# Editing an antibody against antibiotic biosynthesis monooxygenase

A tryptophan juts from a helix of the target, antibiotic biosynthesis monooxygenase, offering a broad ring for a binder to lean on. An arginine sits a turn away, and a strand runs alongside.

Target sequence: MQVSEKCRGFTQLIEFQINPQQQDALVAALSTQSERLAEGHDGFLSASVQVSEDGRRVLNYLQWQSRADGEAAFKFFEQRGEDFWTLIRAHQATVVTFGSFQVLQSFERSHDNALHCRLNG

Starting antibody Fv: VH: EVQLVQSGAEVKKPGESLKISCKGSGYTFTKYLIGWVRQMPGKGLEWMGMIDPENSKPYYSEKFKVQVTISADKSISTAYLQWSSLKASDTAMYYCARDSGPKSGAFDYWGQGTLVTVSS VL: DIVMTQTPLSLSVTPGQPASISCRSSQSKEMEFLLRFLHWYLQKPGQSPQLLIYEVSKRFSGVPDRFSGSGSGTDFTLKISRVEAEDVGVYYCMQSMPGTSTFGQGTKVEIK

Structure prediction before any mutation:
């Protein structure tokens, strides 16, 4: 496998509030879009949809090989009205915080005991 | 042609109740949210909240959520804004507007407004 | 809540001259999430607001091409290349991020 200087992790996150009664529907919608990203978009590394223990906040967390890959995938779904921001708005959730991060270091244990994407500092 | 037609002007006294209406036509009413916007005399626009007419679920700005009730009757393509007890400070023009959809959230079509005057 | 700050609050323009209105968002983050959620309205004297520009730069149906919108980061601009008498009124920017929508204070445009 060729390691390039362009193999730098890029994280996007959106944290939002939602009524517990609406949580399952939105989590399902976010999960479906994450599966579509994993199947068809270059540079997708991982997705995680997390809910707070009180059930009122949700974190949509994405990792990409690069910012360009993440932006390209976002643009693809945005053109169709199917991006995460549209989904969050459609469920009348309130965004609390959001951001983008350059990944400095990341470790995952895979099912086959392999690391997914090596990051160069 | 998309139209939102609001009920007529109201003159009320403090403490009275009021329900004003917004009737949509020229589109599938249940496909779009309806927002309510207040404009106090000589002031700017304020978003009050919105309603999903399909399921009648309202959503309120924090400022207005205890002051008004937003509702809808999809069988007659109508959204409502109501007060249980009006205050003089409720004197304003009230607009309904159609939310263009979750991708954007622009208000693409507006009602003509309902002037509510609350005075003793 | 996200605060939208317009400048100037009032503008007097000679007919045929350009006008420019700025709108600043208190939310200072990623450009792509603000592009879709920033819109401009005109409220002519005695009328309801009407949509002019949506998603920063897209003209709504029937809006003349003398109106244009642009912006990046937290700063957005509405430009009128040649102001006409029918353009008088109050211009509002609005953000529509998930949660609460908020309007700027308005910019009154008059002909001198």
């Amino acid at each position: 496998m060729q390691v390039s200087e362009k193999c730098r992790g890029f994280t996007q996150l959106i944290e939002f509030q939602i009524n517990p009664q609406q949580q399952d529907a939105l989590v399902a919608a976010l999960s479906t879009q994450s599966e579509r990203l994993a199947e068809g978009h270059d540079g997708f590394l991982s997705a995680s949809v997390q809910v707070s223990e009180d059930g009122r906040r949700v974190l949509n967390y994405l990792q990409w090989q690069s910012r360009a890959d993440g932006e390209a995938a976002f643009k693809f779904f945005e053109q169709r009205g199917e991006d995460f921001w549209t989904l969050i708005r459609a469920h009348q959730a309130t965004v609390v915080t959001f951001g983008s991060f350059q990944v400095l270091q990341s470790f995952e244990r895979s099912h086959d005991n392999a690391l997914h994407c090596r990051l160069n500092g | 042609e998309v139209q939102l037609v609001q009920s007529g002007a109201e003159v009320k006294k403090p403490g009275e109740s009021l329900k004003i209406s917004c009737k949509g036509s020229g589109y599938t009413f249940t496909k779009y949210l309806i927002g309510w916007v207040r404009q106090m005399p000589g002031k700017g626009l304020e978003w009050m909240g919105m309603i999903d007419p399909e399921n009648s679920k309202p959503y309120y700005s924090e400022k207005f959520k205890v002051q008004v009730t937003i509702s809808a009757d999809k069988s007659i393509s109508t959204a409502y804004l109501q007060w249980s007890s009006l205050k003089a400070s409720d004197t304003a023009m009230y607009y309904c507007a159609r939310d263009s959809g979750p991708k954007s959230g622009a208000f693409d079509y507006w009602g003509q407004g309902t002037l509510v005057t609350v005075s003793s | 809540d996200i605060v939208m700050t317009q400048t100037p609050l009032s503008l007097s323009v000679t007919p045929g001259q350009p006008a420019s209105i700025s709108c600043r968002s208190s939310q200072s983050k990623e450009m792509e999430f603000l592009l879709r959620f920033l819109h401009w309205y005109l409220q002519k004297p005695g009328q309801s607001p009407q949509l002019l520009i949506y998603e920063v730069s897209k003209r709504f149906s029937g809006v003349p091409d003398r109106f244009s919108g642009s912006g990046s980061g937290t700063d957005f601009t509405l430009k009128i290349s040649r102001v006409e008498a029918e353009d008088v009124g109050v211009y509002y920017c609005m953000q529509s991020m998930p949660g609460t929508s908020t309007f700027g204070q308005g910019t009154k445009v008059e002909i001198k």

All structures and binding effects here are computed, not measured, and may be mistaken. Numbering is sequential along each chain, making those two target residues W85 and R89. Each round edits the best design so far, initially the starting Fv, and is compared with it.

## Round 1: light-chain Q27S/E30D

In CDR-L1, Q27 rests against target F98, while E30 grazes target F98 and S100. With both shortened, predicted binding is much weaker. No reliable pose emerges, so lost reach toward the strand is only a possible explanation. The edits are dropped.

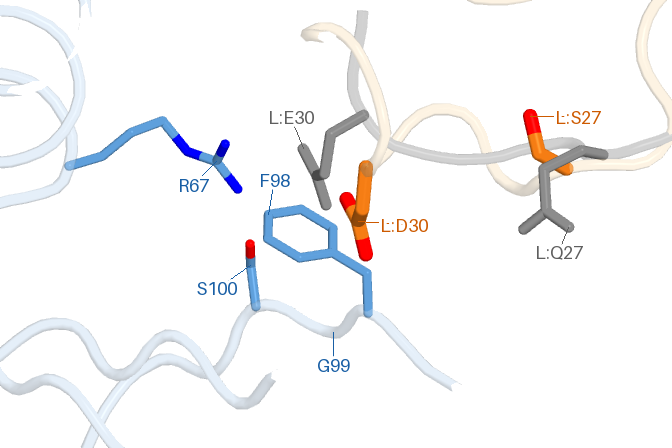
Light-chain Q27S/E30D near target R67, F98 and S100, with old side chains gray, new ones orange and target residues blue. In every panel, a dashed line is a polar contact in that particular model; the text goes by what most predictions agree on, which may be fewer bonds.

## Round 2: heavy-chain K103R/G105L

In CDR-H3, K103 lies against target E78 and hydrogen-bonds to its backbone, and G105 brushes target R89. Predicted binding is greatly reduced, and the start is retained. The new contacts are uncertain, but leucine may crowd a space that glycine leaves open.

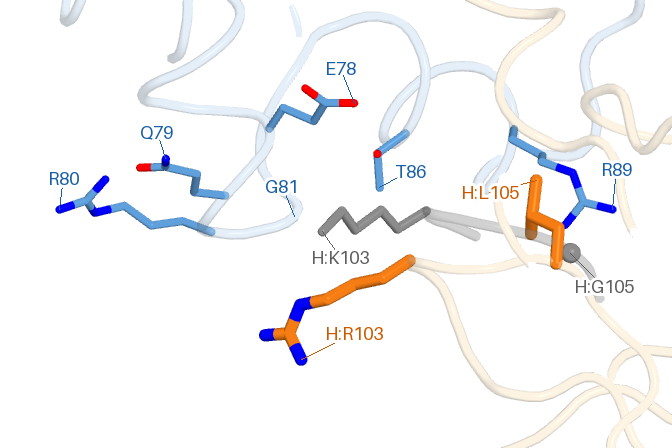
Heavy-chain K103R/G105L laid onto the earlier pose, near target E78 and R89.

## Round 3: light-chain F33R/F37N

Both CDR-L1 phenylalanines press against target W85. Polar replacements leave predicted binding far weaker, with no dependable pose, and are discarded. Aromatic rings shield tryptophan from water well, and this pair probably cannot supply the same cover.

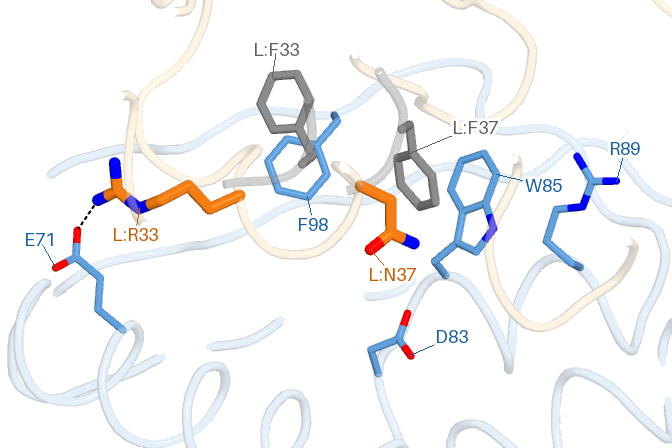
Light-chain F33R/F37N with target E71, W85 and F98.

## Round 4: light-chain E30L/G99E

E30 skims the target strand, while G99 in CDR-L3 shares a backbone hydrogen bond with target A93. Predicted binding is sharply reduced, so neither edit stays. The pose is unresolved, though adding a side chain to glycine could hinder the close approach of the two backbones.

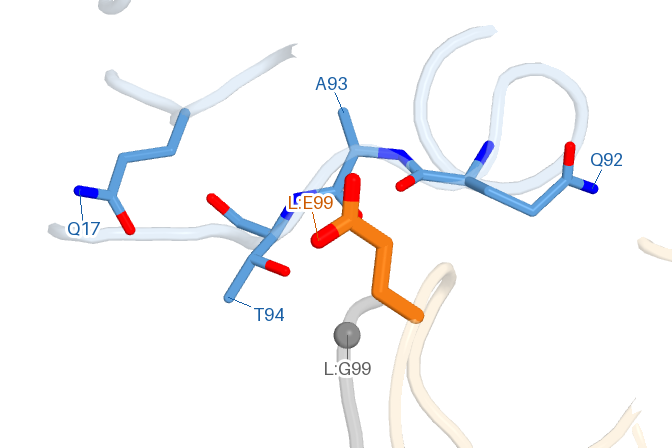
Light-chain G99E laid onto the earlier pose, beside target Q92, A93 and T94.

## Round 5: heavy-chain D99S/P102G

In CDR-H3, D99 forms a salt bridge with target R89, and P102 sits against target T86, R89 and A90. The variant has much weaker predicted binding and is set aside. It cannot be placed reliably, but serine lacks the charge and glycine loosens the loop, either of which could matter.

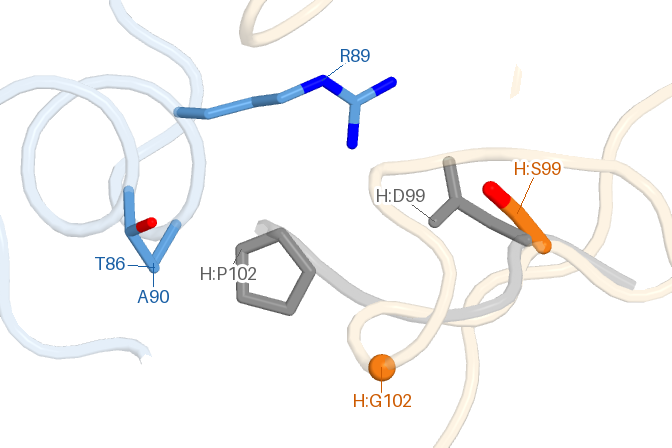
Heavy-chain D99S/P102G overlaid on the earlier pose, with target T86, R89 and A90.

## Round 6: heavy-chain D99Q, light-chain E30Q/S96Q/P98W

Heavy-chain D99 pairs with target R89, which the backbone of light-chain S96 also bonds to. Light-chain E30 is peripheral, whereas P98 nestles among target W85, I88, R89 and V95, bonding backbone to backbone with V95.

Predicted binding is far weaker, and all the edits are dropped. Tryptophan may be too large for the proline's niche, but without a trustworthy pose no single edit can be blamed.

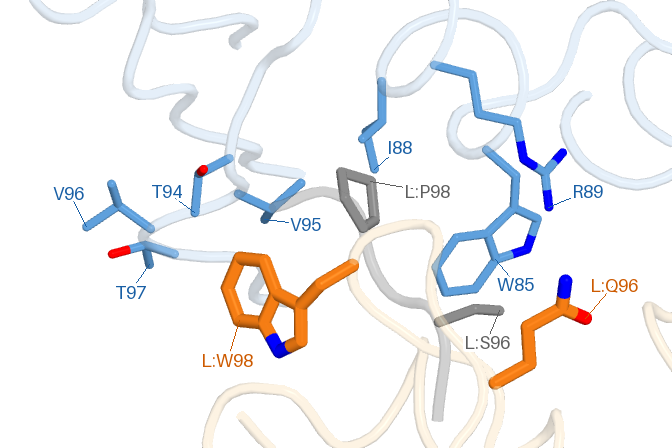
Light-chain S96Q/P98W among target W85, I88, R89 and V95.

## Round 7: heavy-chain D99L/P102K

D99 supplies a negative charge to target R89, and P102 covers the helix around it. Replacing them greatly reduces predicted binding, so the start stands. No clear pose results; removing an acid and adding a lysine plausibly makes the loop repel the arginine.

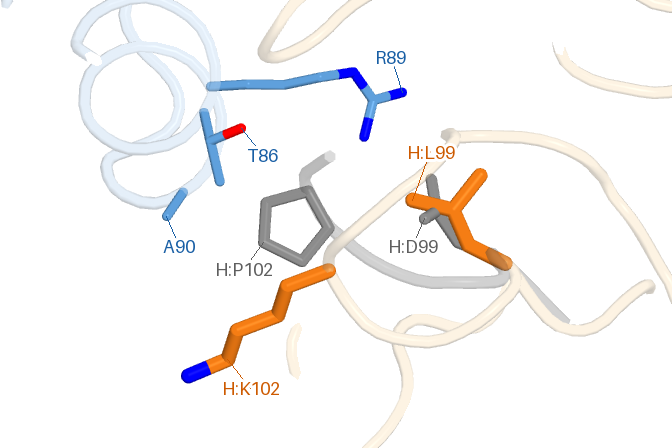
Heavy-chain D99L/P102K laid onto the earlier pose, facing target T86, R89 and A90.

## Round 8: heavy-chain Y59F, light-chain Q27W/R36W/S96Y

Heavy-chain Y59 in CDR-H2 hydrogen-bonds to target Q22 and touches Q92. Light-chain Q27 and S96 meet target F98 and R89, respectively. Light-chain R36 forms salt bridges with target E78 and D83 and a hydrogen bond with T86.

Predicted binding is much reduced, and nothing carries forward. With the pose uncertain, lost polar bonds and added bulk are both candidate causes.

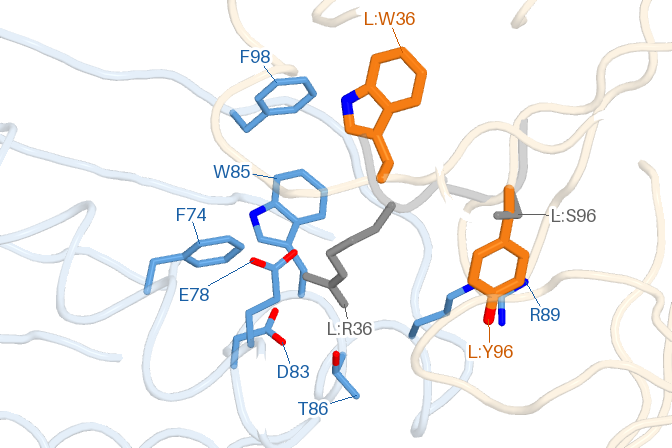
Light-chain R36W/S96Y overlaid on the earlier pose, near target E78, D83, W85 and R89.

## Round 9: heavy-chain G105D, light-chain Q27Y

Heavy-chain G105 just reaches target R89, and light-chain Q27 leans on target F98. The result is far weaker predicted binding, and the pair is rejected. An acid near arginine looks attractive, yet the loop may need glycine's small size. There is no firm pose to check this against.

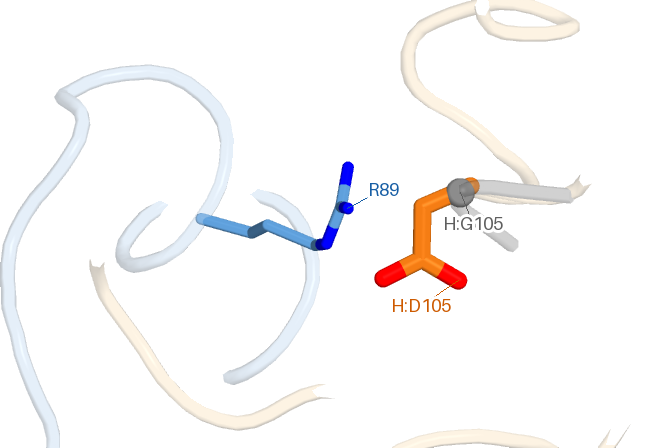
Heavy-chain G105D laid onto the earlier pose, next to target R89.

## Round 10: light-chain E32V/R36V

In CDR-L1, E32 sits near the like-charged target E71, while R36 pairs with target E78 and D83. Predicted binding is heavily reduced, with no settled pose, and the valines are dropped. Any relief from repulsion may be outweighed by losing the salt bridges.

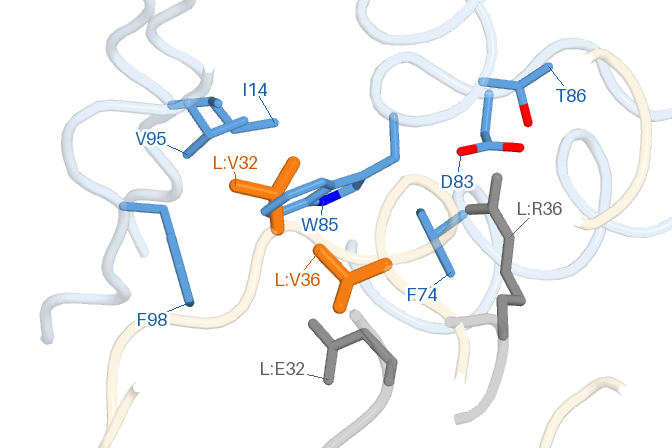
Light-chain E32V/R36V overlaid on the earlier pose, with target F74, D83 and W85.

## Round 11: light-chain F33I/R36Y

F33 contacts target W85, and R36 engages the neighboring target acids. Predicted binding is much weaker, leaving the start in place. The new geometry is unknown, but isoleucine lacks a flat ring and tyrosine lacks a positive charge, so both contacts could suffer.

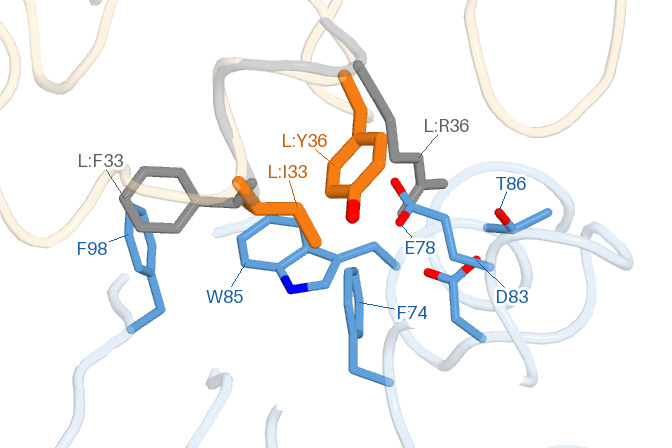
Light-chain F33I/R36Y laid onto the earlier pose, near target E78, D83 and W85.

## Round 12: heavy-chain K57N/D99L/P102K, light-chain E30D

Heavy-chain K57 grazes target Q22, D99 and P102 hold target R89, and light-chain E30 brushes target F98 and S100. Predicted binding is greatly reduced, and the set is discarded. No convincing pose appears. The pair from round 7 may suffice to explain this, and the added edits do not rescue it.

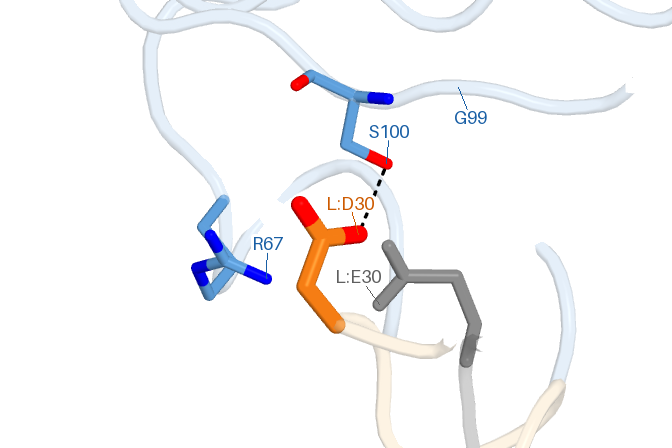
Light-chain E30D beside target R67, G99 and S100.

## Round 13: heavy-chain L33W/P58I

L33 in CDR-H1 makes only glancing contact with target Q92, and P58 in CDR-H2 has no consistent partner. Predicted binding is improved, making this the best design so far.

W33 now lies against target R89, and the backbone of I58 hydrogen-bonds to target Q92. Nearby, heavy-chain K57 reaches target Q92 and the A90 backbone, while heavy-chain Y59 trades its bond to target Q22 for contact with R89. Packing fades between heavy-chain P102 and target A90, and between light-chain Q27 and target F98.

Aromatic faces suit arginine's flat, charged tip, and replacing proline frees a backbone NH for bonding. Either could contribute.

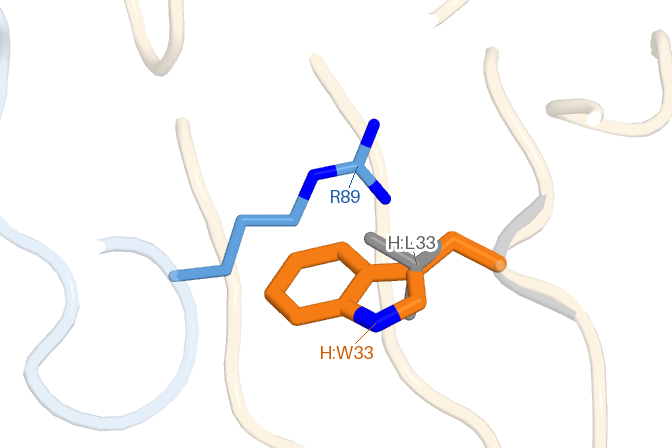
Heavy-chain L33W beside target R89, with the old binder laid onto the new pose.

## Round 14: light-chain Q27L/K29F

Q27 now only skims target V96, T97 and F98, and its CDR-L1 neighbor K29 has no lasting target contact. With these edits predicted binding is stronger, and both are carried forward.

Neither new side chain gains a contact, so direct packing does not explain the result. Instead, light-chain E30 gains hydrogen bonds to target R67 and S100, while light-chain M97 slips off target W85. The loop may be settling differently.

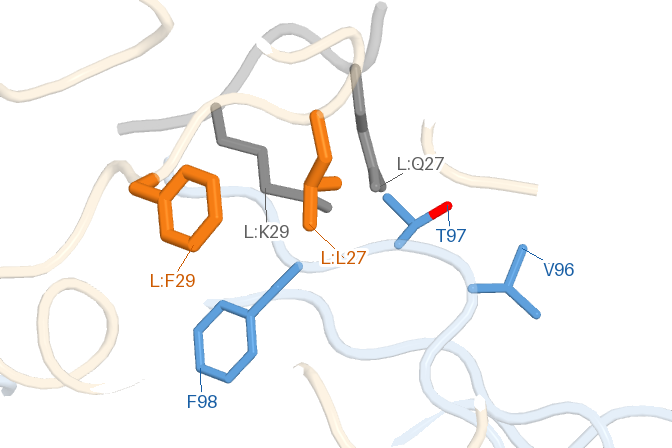
Light-chain Q27L/K29F with target V96, T97 and F98.

## Round 15: heavy-chain D99T, light-chain R36E

Heavy-chain D99 still pairs with target R89. Light-chain R36 now forms a salt bridge with target E78 and lies along F74 and W85. Predicted binding is reduced, so the round 14 design stays.

T99 has no stable contact, and E36 hydrogen-bonds to target W85 but puts its negative charge near E78. Heavy-chain P102 also loses its hold on the helix. New backbone bonds to target R89 and packing on target F98 apparently cannot repay the lost charge pairing.

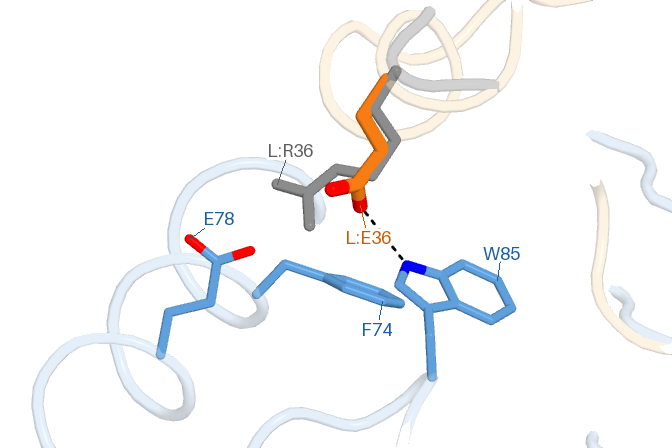
Light-chain R36E among target F74, E78 and W85.

## Round 16: light-chain L27Q/F29Y/E30D/T100N

L27 brushes the target strand, F29 has no regular partner, E30 bonds to target R67 and S100, and T100 in CDR-L3 grazes target T94. Together the edits improve predicted binding, giving a new best design so far.

Q27 hydrogen-bonds to the backbone of target V96 and F98 and rests on T97 and F98. Y29 and light-chain framework residue I2 also close on target F98. D30 keeps both target partners, and N100 bonds to the target V95 backbone. Elsewhere, heavy-chain G101 gains a backbone bond to target R89, while light-chain F33 leaves target E71 and F98.

Amide side chains suit a strand's exposed backbone groups, a likely benefit, although no edit is isolated. E30D also appeared in rounds 1 and 12, a reminder that a group's outcome is no verdict on each member.

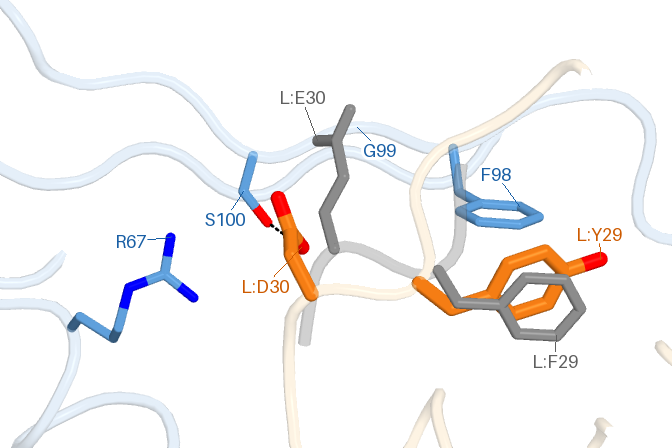
Light-chain F29Y/E30D near target R67, F98 and S100.

## Round 17: light-chain Q27Y/R36L

Q27 bonds to the backbone of target V96 and F98, and R36 bridges target E78 and D83. Predicted binding is far weaker, and neither edit is kept.

Y27 retains the contacts with target T97 and F98 but loses the V96 bond, and L36 merely grazes target W85. Light-chain I2 and Y29 come off target F98, and heavy-chain P102 off target R89. The missing salt bridges probably matter, and tyrosine may displace its neighbors.

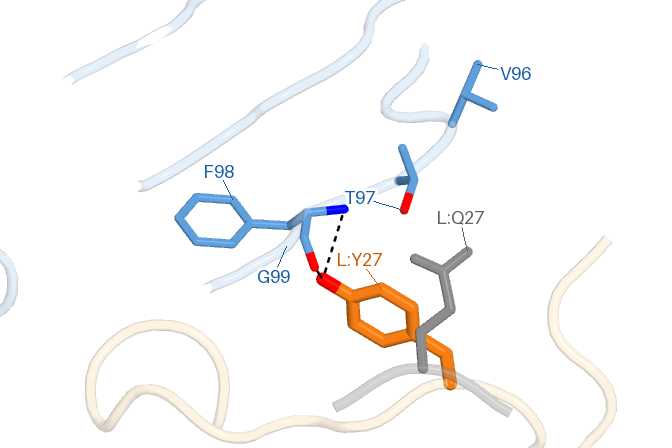
Light-chain Q27Y along target V96, T97 and F98.

## The resulting design: heavy-chain L33W/P58I, light-chain K29Y/E30D/T100N

The round 16 design is the best overall, with far stronger predicted binding than the start.

Final sequence: VH: EVQLVQSGAEVKKPGESLKISCKGSGYTFTKYWIGWVRQMPGKGLEWMGMIDPENSKIYYSEKFKVQVTISADKSISTAYLQWSSLKASDTAMYYCARDSGPKSGAFDYWGQGTLVTVSS VL: DIVMTQTPLSLSVTPGQPASISCRSSQSYDMEFLLRFLHWYLQKPGQSPQLLIYEVSKRFSGVPDRFSGSGSGTDFTLKISRVEAEDVGVYYCMQSMPGNSTFGQGTKVEIK

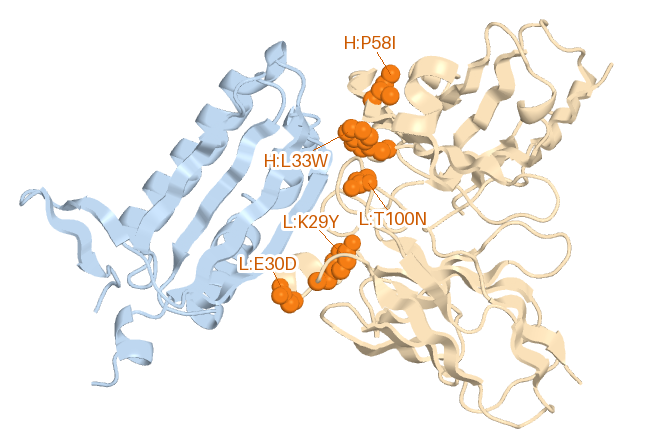
The whole final complex, with the target pale blue, the binder pale orange and side chains that differ from the start as orange spheres.

## What this target wants

Around target R89, the predictions favor an acid at heavy-chain 99, aromatic rings at heavy-chain 33 and 59, and proline at heavy-chain 102. Nearby, target Q92 takes a backbone bond from heavy-chain I58. Target W85 suits a hydrophobic cover of light-chain F33, L34, F37, M97 and P98, with light-chain R36 answering target E78 and D83.

Along the target strand, the favored design places amides at light-chain 27 and 100 to bond with the backbone, tyrosine at light-chain 29 against target F98, and aspartate at light-chain 30 by target S100.

Because edits always came in groups, these preferences are inferences. The predictions argue against removing the charge at heavy-chain 99 or light-chain 36, making the cover over target W85 polar, or adding bulk at heavy-chain G105 and light-chain P98 and G99.